Client: The site on this bacterial cytochrome c domain-containing protein has a tryptophan in one of its loops, and I have a 73-residue, three-helix minibinder that lies against it.

The target sequence is: MAGAQAAAPVMVPPPWAYTVNPPVTPGAPRPDVDPNPKQVPGSTMSLTVAQTRDAYNPPDWHPSAHPQMPEPVAHGRRPAMRACGFCHLVNGQGRPENASLAGLPAAYIVQQMADFKSGDRRSAEPRMGPPNAMIQDAKAATDEEIRSAAAYFSSFPYRKWVRVVEAKDAPKSRVSGSMHVPANDGTEPLGQRIIEMPEDLVRTELRDASSGFVAYVPAGSIAKGELLVKTGGAGRTVACGTCHGSDLKGLGPVPPLAGRSPSYTVRQMYDLQQGVRKGPWSSLMKGALEKLTVDDMIAIAAYTSSREP

The starting binder is: GFEELFKDIKDMDEETLKREIKYWEESLKKIQREIDEVKNSDDDGNPERKLKLLEKIKKIAEEILEQLRKRAQ

Computed backbone of the complex, before any changes:
């Protein structure tokens, strides 16, 4: 078989967008978990750290901030399916590593679950935990569980939780919990990256759904992104508003972009471009993304995330 | 394709069904406004490509709304 077989191109997704947890050393001692109950601002609840980490009982710190949860969202189904509210949060607002579901149409959510089940939606980085978890949960979920979760998340609006900052430098970060967290080791040049990290790491680690993130984007990237989004970059793409609505708030089957996580947005553009996300609604986007570089995607995401939903 | 979605529409609860019908009706109005704006603007881009994309989006929305309305009958 010599000579005729070419190696497949090695495509390397941008590592800063596809956060991979450090490997766990087998047998290494685990730090003691503080057994004392914790509180977060605006909540009357007291929960231990262990309680906030139960994938079948996510903390509901602010129960008045969302409608009554159906069982798949509140508890999932042990052991096959984690609670939807554990990863997407109980209010569906999501995090950089787990999609924002609040305010999406139920039909869109159902179609995305079908795409995860079929293998038509995967991550360009197979080591990134949250997309693999989503595939596992989608395969385990019954039609009834998907229907009730989609009805729940579609019933209330998305509210912006990301603060977008143009910067030359960003705090040094490390990967924990599939996200960038402060390394507490000064700053470094940002370069051509988007770094999203918690505004308040303690609240984020407790899964306080009211705590948001800061996204550091390259200086000038919002203006560059605006040009690409509105004009299509002299034929390199199509104006994003053609498909996502001129206000970027969605257009039928095409989801909103305004005010949503920029690192999530870069991952979706890259996954679609690379063909690992290819469900029936994604065919609208593939041609538009074909010629975009990662630097173009950074600029686009910096702009769209800076908009109000 | 859409087989899983159409099965889900069949069993959709009444409140969600009404909300979805309203969403897709408003979406079709918005899609038509976007089409009209491309036709009426001084466009230095590729209006034929934009219109083809918008027509595909329109067809998807029409099919979904048709299924939702059939369920509501």
């Amino acid at each position: 078989m010599a000579g005729a077989q070419a190696a497949a191109p090695v495509m390397v997704p941008p590592p800063w967008a596809y956060t991979v947890n450090p490997p766990v050393t087998p047998g290494a001692p685990r730090p003691d978990v503080d057994p004392n109950p914790k509180q977060v601002p605006g909540s009357t609840m007291s929960l231990t750290v262990a309680q906030t980490r139960d994938a079948y009982n996510p903390p509901d710190w602010h129960p008045s901030a969302h409608p009554q949860m159906p069982e798949p969202v509140a508890h999932g189904r042990r052991p096959a399916m984690r609670a939807c509210g554990f990863c997407h949060l109980v209010n569906g607002q999501g995090r950089p590593e787990n999609a924002s579901l609040a305010g999406l149409p139920a039909a869109y959510i159902v179609q995305q679950m079908a795409d995860f089940k079929s293998g038509d939606r995967r991550s360009a980085e197979p080591r990134m935990g949250p997309p693999n978890a989503m595939i596992q949960d989608a395969k385990a979920a019954t039609d009834e569980e998907i229907r009730s979760a989609a009805a729940y998340f579609s019933s209330f609006p998305y509210r912006k939780w990301v603060r977008v900052v143009e910067a030359k430098d960003a705090p040094k970060s490390r990967v924990s919990g599939s996200m960038h967290v402060p390394a507490n080791d000064g700053t470094e040049p940002l370069g051509q990256r988007i770094i999203e990290m918690p505004e308040d790491l303690v609240r984020t680690e407790l899964r306080d759904a009211s705590s948001g993130f800061v996204a550091y984007v390259p200086a000038g990237s919002i203006a560059k992104g605006e040009l690409l989004v509105k004009t299509g970059g002299a034929g390199r793409t199509v104006a994003c508003g053609t498909c996502h609505g001129s206000d970027l708030k969605g257009l039928g089957p095409v989801p909103p972009l305004a005010g949503r996580s920029p690192s999530y947005t870069v991952r979706q553009m890259y996954d679609l471009q690379q063909g690992v996300r290819k469900g029936p609604w994604s065919s609208l986007m593939k041609g538009a993304l074909e010629k975009l570089t990662v630097d173009d995607m950074i600029a686009i995401a910096a702009y769209t995330s800076s908009r109000e939903p | 394709g859409f087989e899983e979605l159409f099965k889900d529409i069949k069993d959709m609860d009444e409140e969600t069904l009404k909300r979805e019908i309203k969403y897709w009706e408003e979406s079709l109005k918005k899609i038509q406004r976007e089409i009209d704006e491309v036709k009426n603007s001084d466009d230095d881009g590729n209006p034929e490509r934009k219109l083809k994309l918008l027509e595909k989006i329109k067809k998807i929305a029409e099919e979904i709304l048709e299924q939702l309305r059939k369920r509501a009958q």

Consultant: That tryptophan is the target's W281. The site also includes helical stretches around A107 and R147, and a loop running through L251 and P253. Every structure and outcome here is computed, from an assessment of the modelled interface, and none is measured. Each design is compared with the template, the best binder up to that point.

Client: What does I57F do in the binder's third helix?

Consultant: It is predicted to destabilize the complex. I57 nestles among the target's C243, L251, P253, V254 and L284. Phenylalanine keeps all but P253, while binder L53 loses V238 and R49 loses its hydrogen bond to the G287 backbone. The rigid ring may be too bulky to let the helix settle.

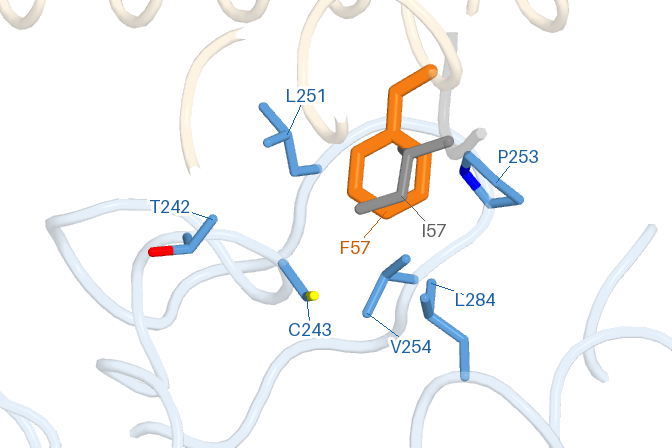
I57F near target C243, L251, P253, V254 and L284, with the old side chain gray, the new one orange and the target blue. Throughout, dashed lines are the polar contacts of just the one model drawn; the description keeps to bonds found in a majority of the models.

Client: And D11E with R19S?

Consultant: The pair is inferior by the score. Glutamate still touches the target's R147 but lacks the aspartate's salt bridge. Binder R19 hydrogen-bonds to S154 and the A151 backbone and rests against S155, whereas the short serine makes no lasting contact. Either loss could be responsible.

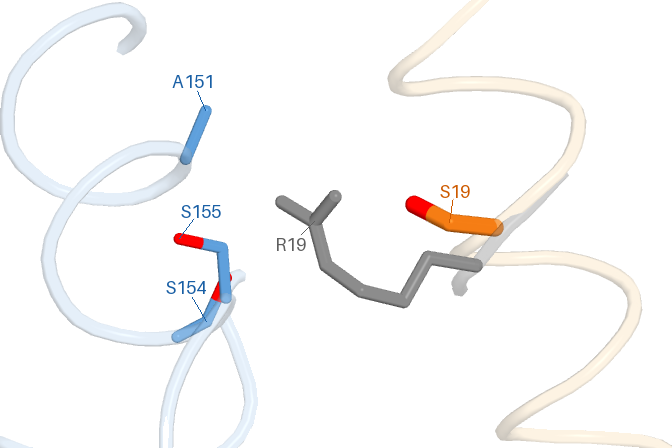
R19S beside target A151, S154 and S155.

Client: How about L54M, in the third helix?

Consultant: The score is essentially unchanged. Leucine and methionine, hydrophobic and similar in size, both lie against the target's T242. Binder E34 slips off L251, and the template stays.

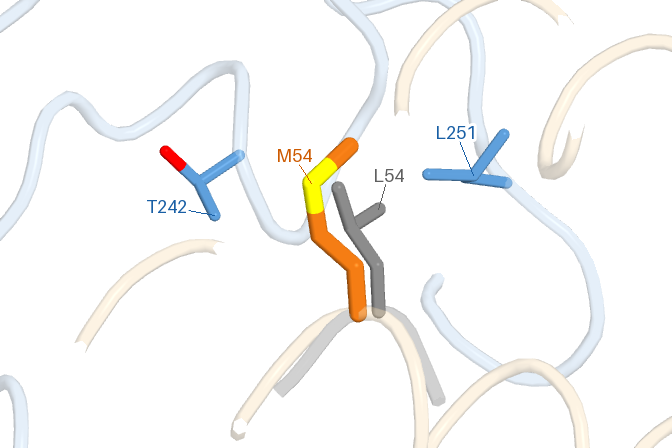
L54M with target T242 and L251.

Client: What happens with D11P?

Consultant: The calculation disfavors it. Proline only grazes the target's R147, and three binder salt bridges disappear: D11 and D8 to R147, and K7 to D143. Proline lacks a backbone amide hydrogen, so it may distort the end of the first helix and displace its neighbors.

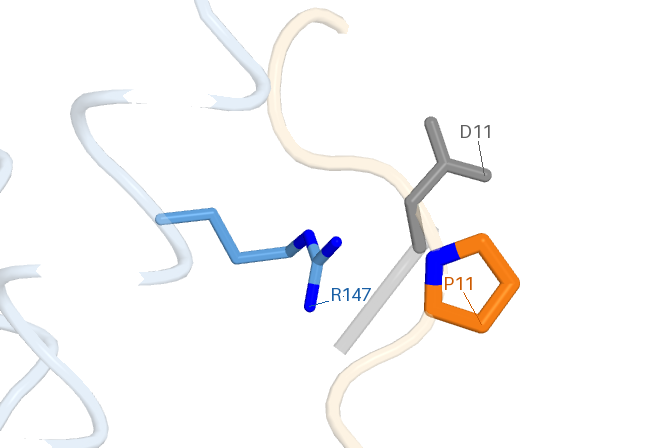
D11P next to target R147.

Client: What about G1Y, at the binder's N-terminus?

Consultant: It is predicted to bind about as tightly as the template. Glycine's backbone hydrogen bond to the target's Q111 gives way to a tyrosine contact with P280. The exchange appears even, and glycine stays.

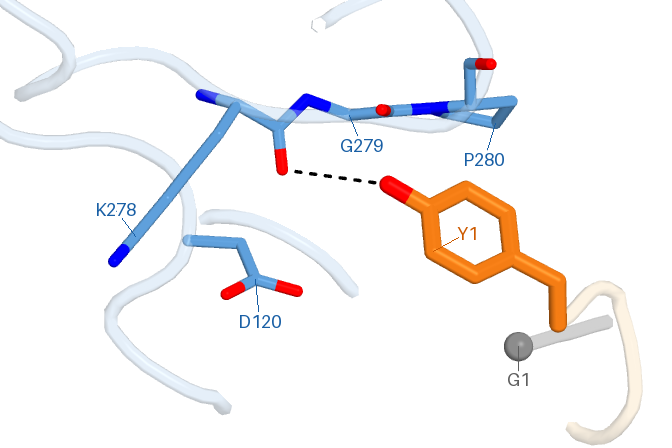
G1Y near target D120, K278, G279 and P280.

Client: And D13F, in the loop after the first helix?

Consultant: This design is predicted to bind more weakly. Aspartate only brushes the target's A151, and phenylalanine finds no stable partner. Farther off, binder F2 loses P280 and W281, and L5 loses A107. The first helix may shift, though the local contacts don't explain why.

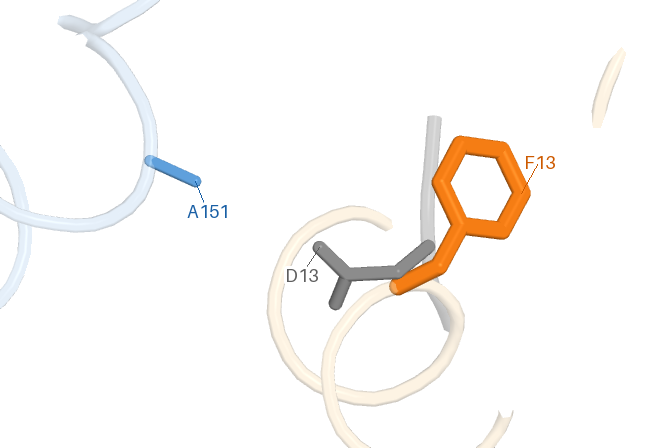
D13F near target A151.

Client: How do K50T and L54K fare together?

Consultant: They come out level with the template, which is kept. Both binder positions still touch the target's T242, and the new lysine hydrogen-bonds to the backbone of G241 and T242. Losses elsewhere, including binder W24's contact with W281, may offset that gain.

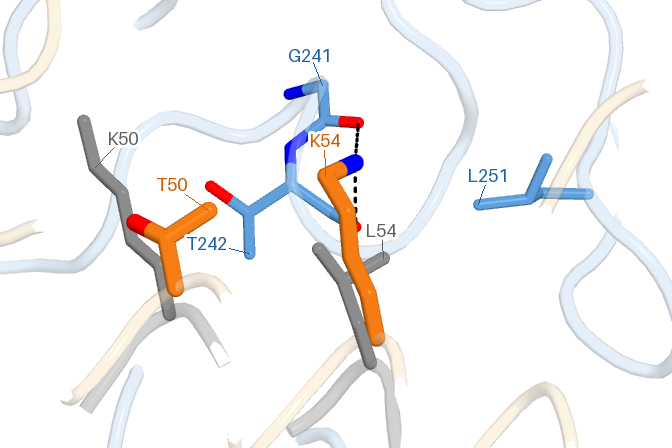
L54K and K50T with target G241, T242 and L251.

Client: What about K7R with K30R?

Consultant: The pair is predicted to stabilize the complex and becomes the template. Both arginines preserve the lysines' contacts: R7 pairs with the target's D143, while R30 pairs with D247, hydrogen-bonds to the G250 backbone and leans on L251. Binder S27 gains a hydrogen bond to the G252 backbone and L5 reaches W281, although E34 lets go of S246 and L251. Arginine's broader charged group may seat the helices better, but neither mutation can be credited alone.

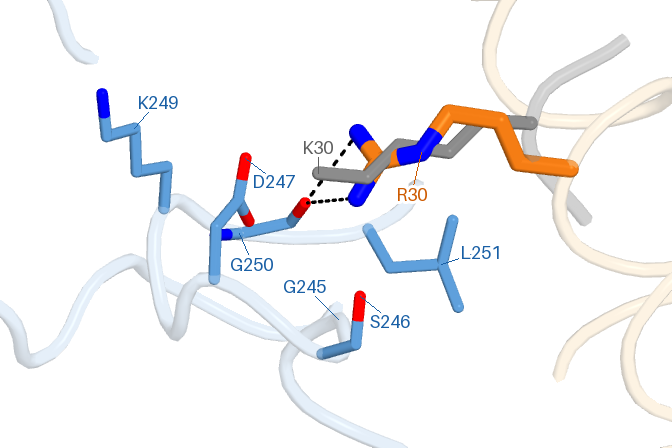
K30R beside target S246, D247, G250 and L251.

Client: On that template, what do E4R and I57A do?

Consultant: The calculation has no real preference, so neither is adopted. In this template, binder E4 forms a salt bridge with the target's K117 but sits near the like-charged D143; arginine instead puts a positive charge near K117. Alanine at 57 keeps P253 and gives up C243 and V254. Shrinking this side chain seems easier to accommodate than enlarging it, unless E4R masks a cost.

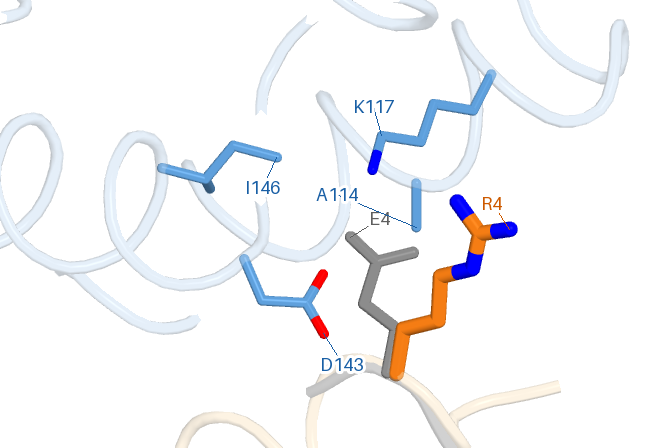
E4R among target A114, K117, D143 and I146.

Client: And D11Y with E20F?

Consultant: They are strongly disfavored by the calculation. The binder can no longer be placed reliably, so the new contacts are unknown. In the template, D11 pairs with the target's R147, and E20 lies against P105 while hydrogen-bonding to the backbone of A106 and A107. A carboxylate suits the exposed amides at the start of a helix, and phenylalanine cannot take that role. That is a plausible cause, though D11Y may contribute.

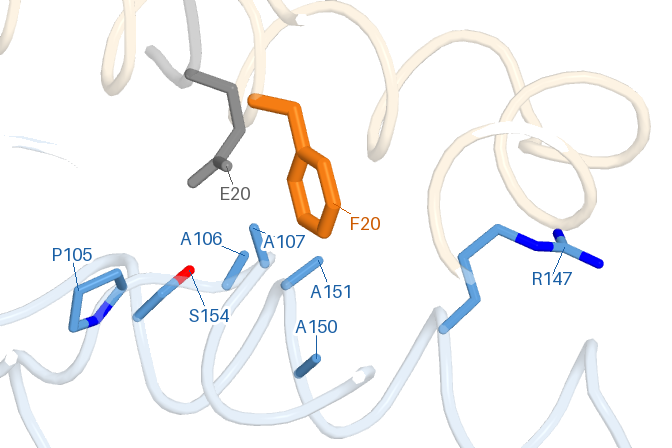
E20F with target P105, A106, A107 and R147.

Client: What comes of L5F with I64E?

Consultant: The design is far inferior by the score. Binder L5 fits among the target's A107, V110 and W281, but phenylalanine holds none of them. At 64, a hydrophobic contact with W281 is replaced by glutamate against A107. Binder F2, E4 and R7 also lose Q111, A114 and D143 respectively, suggesting that the first helix is dislodged. Added bulk, added charge or both could do that.

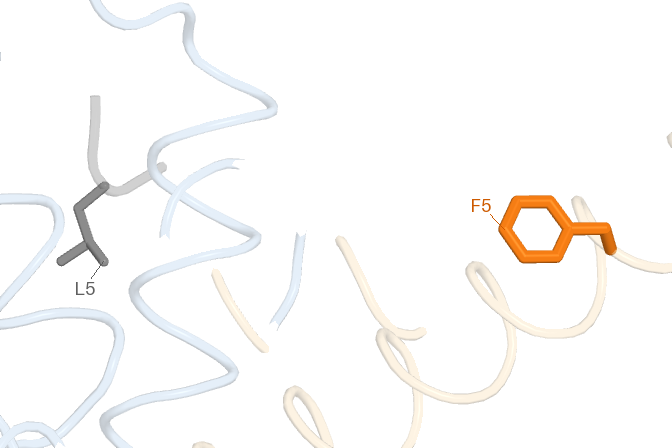
L5F, with the old binder overlaid on the new pose and no target residue near enough to draw.

Client: And L5W on its own?

Consultant: It is predicted to bind much more weakly. Tryptophan leaves the target's A107 and V110 and lies against P280 and W281, and F2, E4 and R7 lose the same contacts as in the previous design. A single mutation suffices here, which suggests that leucine's space cannot take a large aromatic ring.

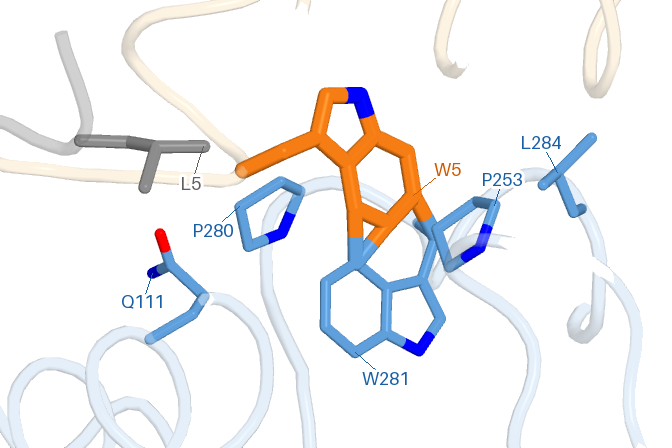
L5W near target Q111, P280 and W281, with the old binder overlaid on the new pose.

Client: What does F2M do near the N-terminus?

Consultant: It is superior by the score and joins the template. Methionine keeps phenylalanine's contacts with the target's P280 and W281 and drops Q111. A flexible chain may fit those two rings more comfortably, but the contacts alone don't account for the gain.

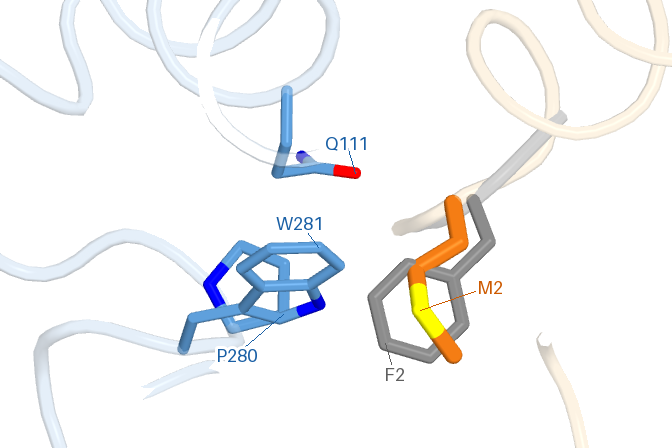
F2M with target Q111, P280 and W281.

Client: How about D11N with E34K?

Consultant: Predicted stability hardly moves, and the template stands. Asparagine loses the salt bridge to the target's R147, but stays against it and forms a hydrogen bond through its own backbone. Binder E34 only skims S246 and L251 by now, and lysine reaches T242. So the charge at 11 appears dispensable, at least alongside E34K.

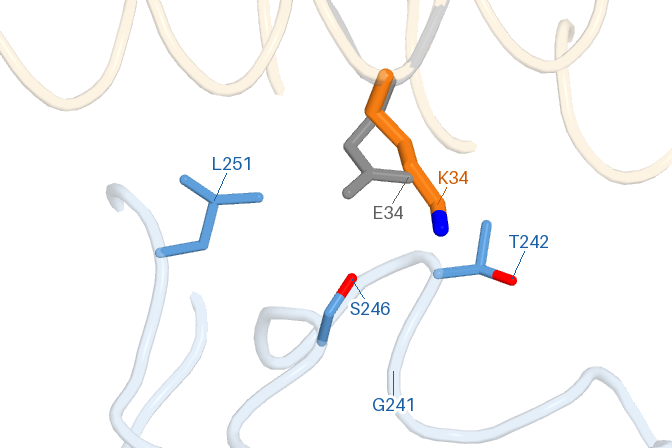
E34K near target G241, T242, S246 and L251.

Client: What about W24F, in the second helix?

Consultant: It ties with the template and is not carried forward. The smaller ring keeps the target's A107 and G252 but no longer reaches P253 or W281, while binder I60 picks up L284. Either aromatic seems adequate.

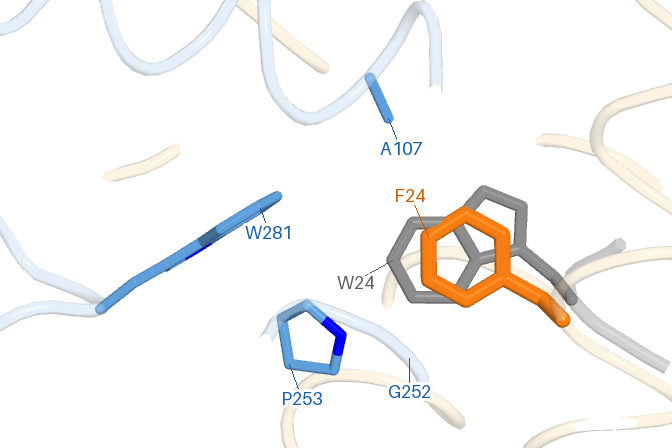
W24F among target A107, G252, P253 and W281.

Client: And E4L, in the first helix?

Consultant: No clear change in binding is predicted, so glutamate remains. Leucine gives up the salt bridge to the target's K117 and makes nonpolar contact with A114, K117 and I146, which may compensate.

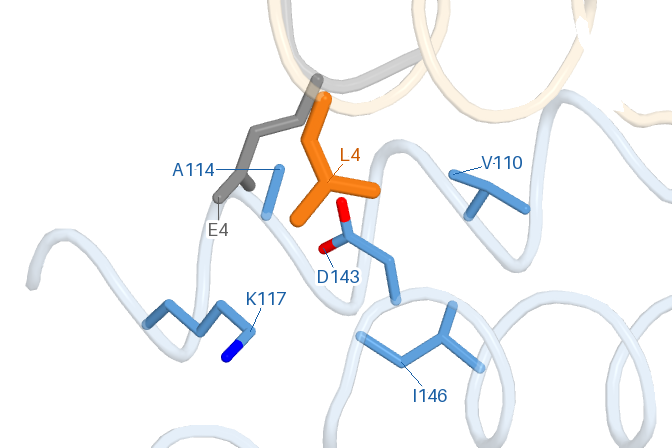
E4L with target A114, K117 and I146.

Client: Which design is best overall?

Consultant: The one carrying F2M, K7R and K30R. It is predicted to bind far more tightly than the starting binder, and its interface is modelled with confidence.

Its sequence is: GMEELFRDIKDMDEETLKREIKYWEESLKRIQREIDEVKNSDDDGNPERKLKLLEKIKKIAEEILEQLRKRAQ

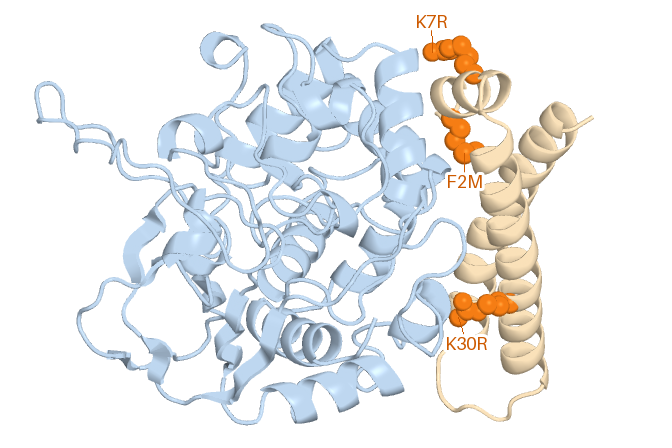
The final complex, with the target pale blue, the binder pale orange and the side chains that differ from the start as orange spheres.

Client: So what does this target want from a binder?

Consultant: The predictions favor hydrophobic side chains of moderate size around W281: methionine at binder position 2, and leucine at 5, which also meets A107 and V110. Position 24 takes tryptophan or phenylalanine, I64 touches W281, and I57 sits against C243, P253 and V254.

Around these, the best design places E20 on the backbone of A106 and A107, R19 at A151 and S154, D11 against R147, and R30 at D247. Arginines at 7 and 30 are favored as a pair, though R7 has no persistent target contact in the final model. Positions 1, 4, 34, 50 and 54 appear tolerant.

The calculations argue against large aromatics at 5 and 57, phenylalanine at 13 and proline at 11. Removing R19 or E20, or putting a charge at 64, also looks risky, although each of those changes comes with a second mutation.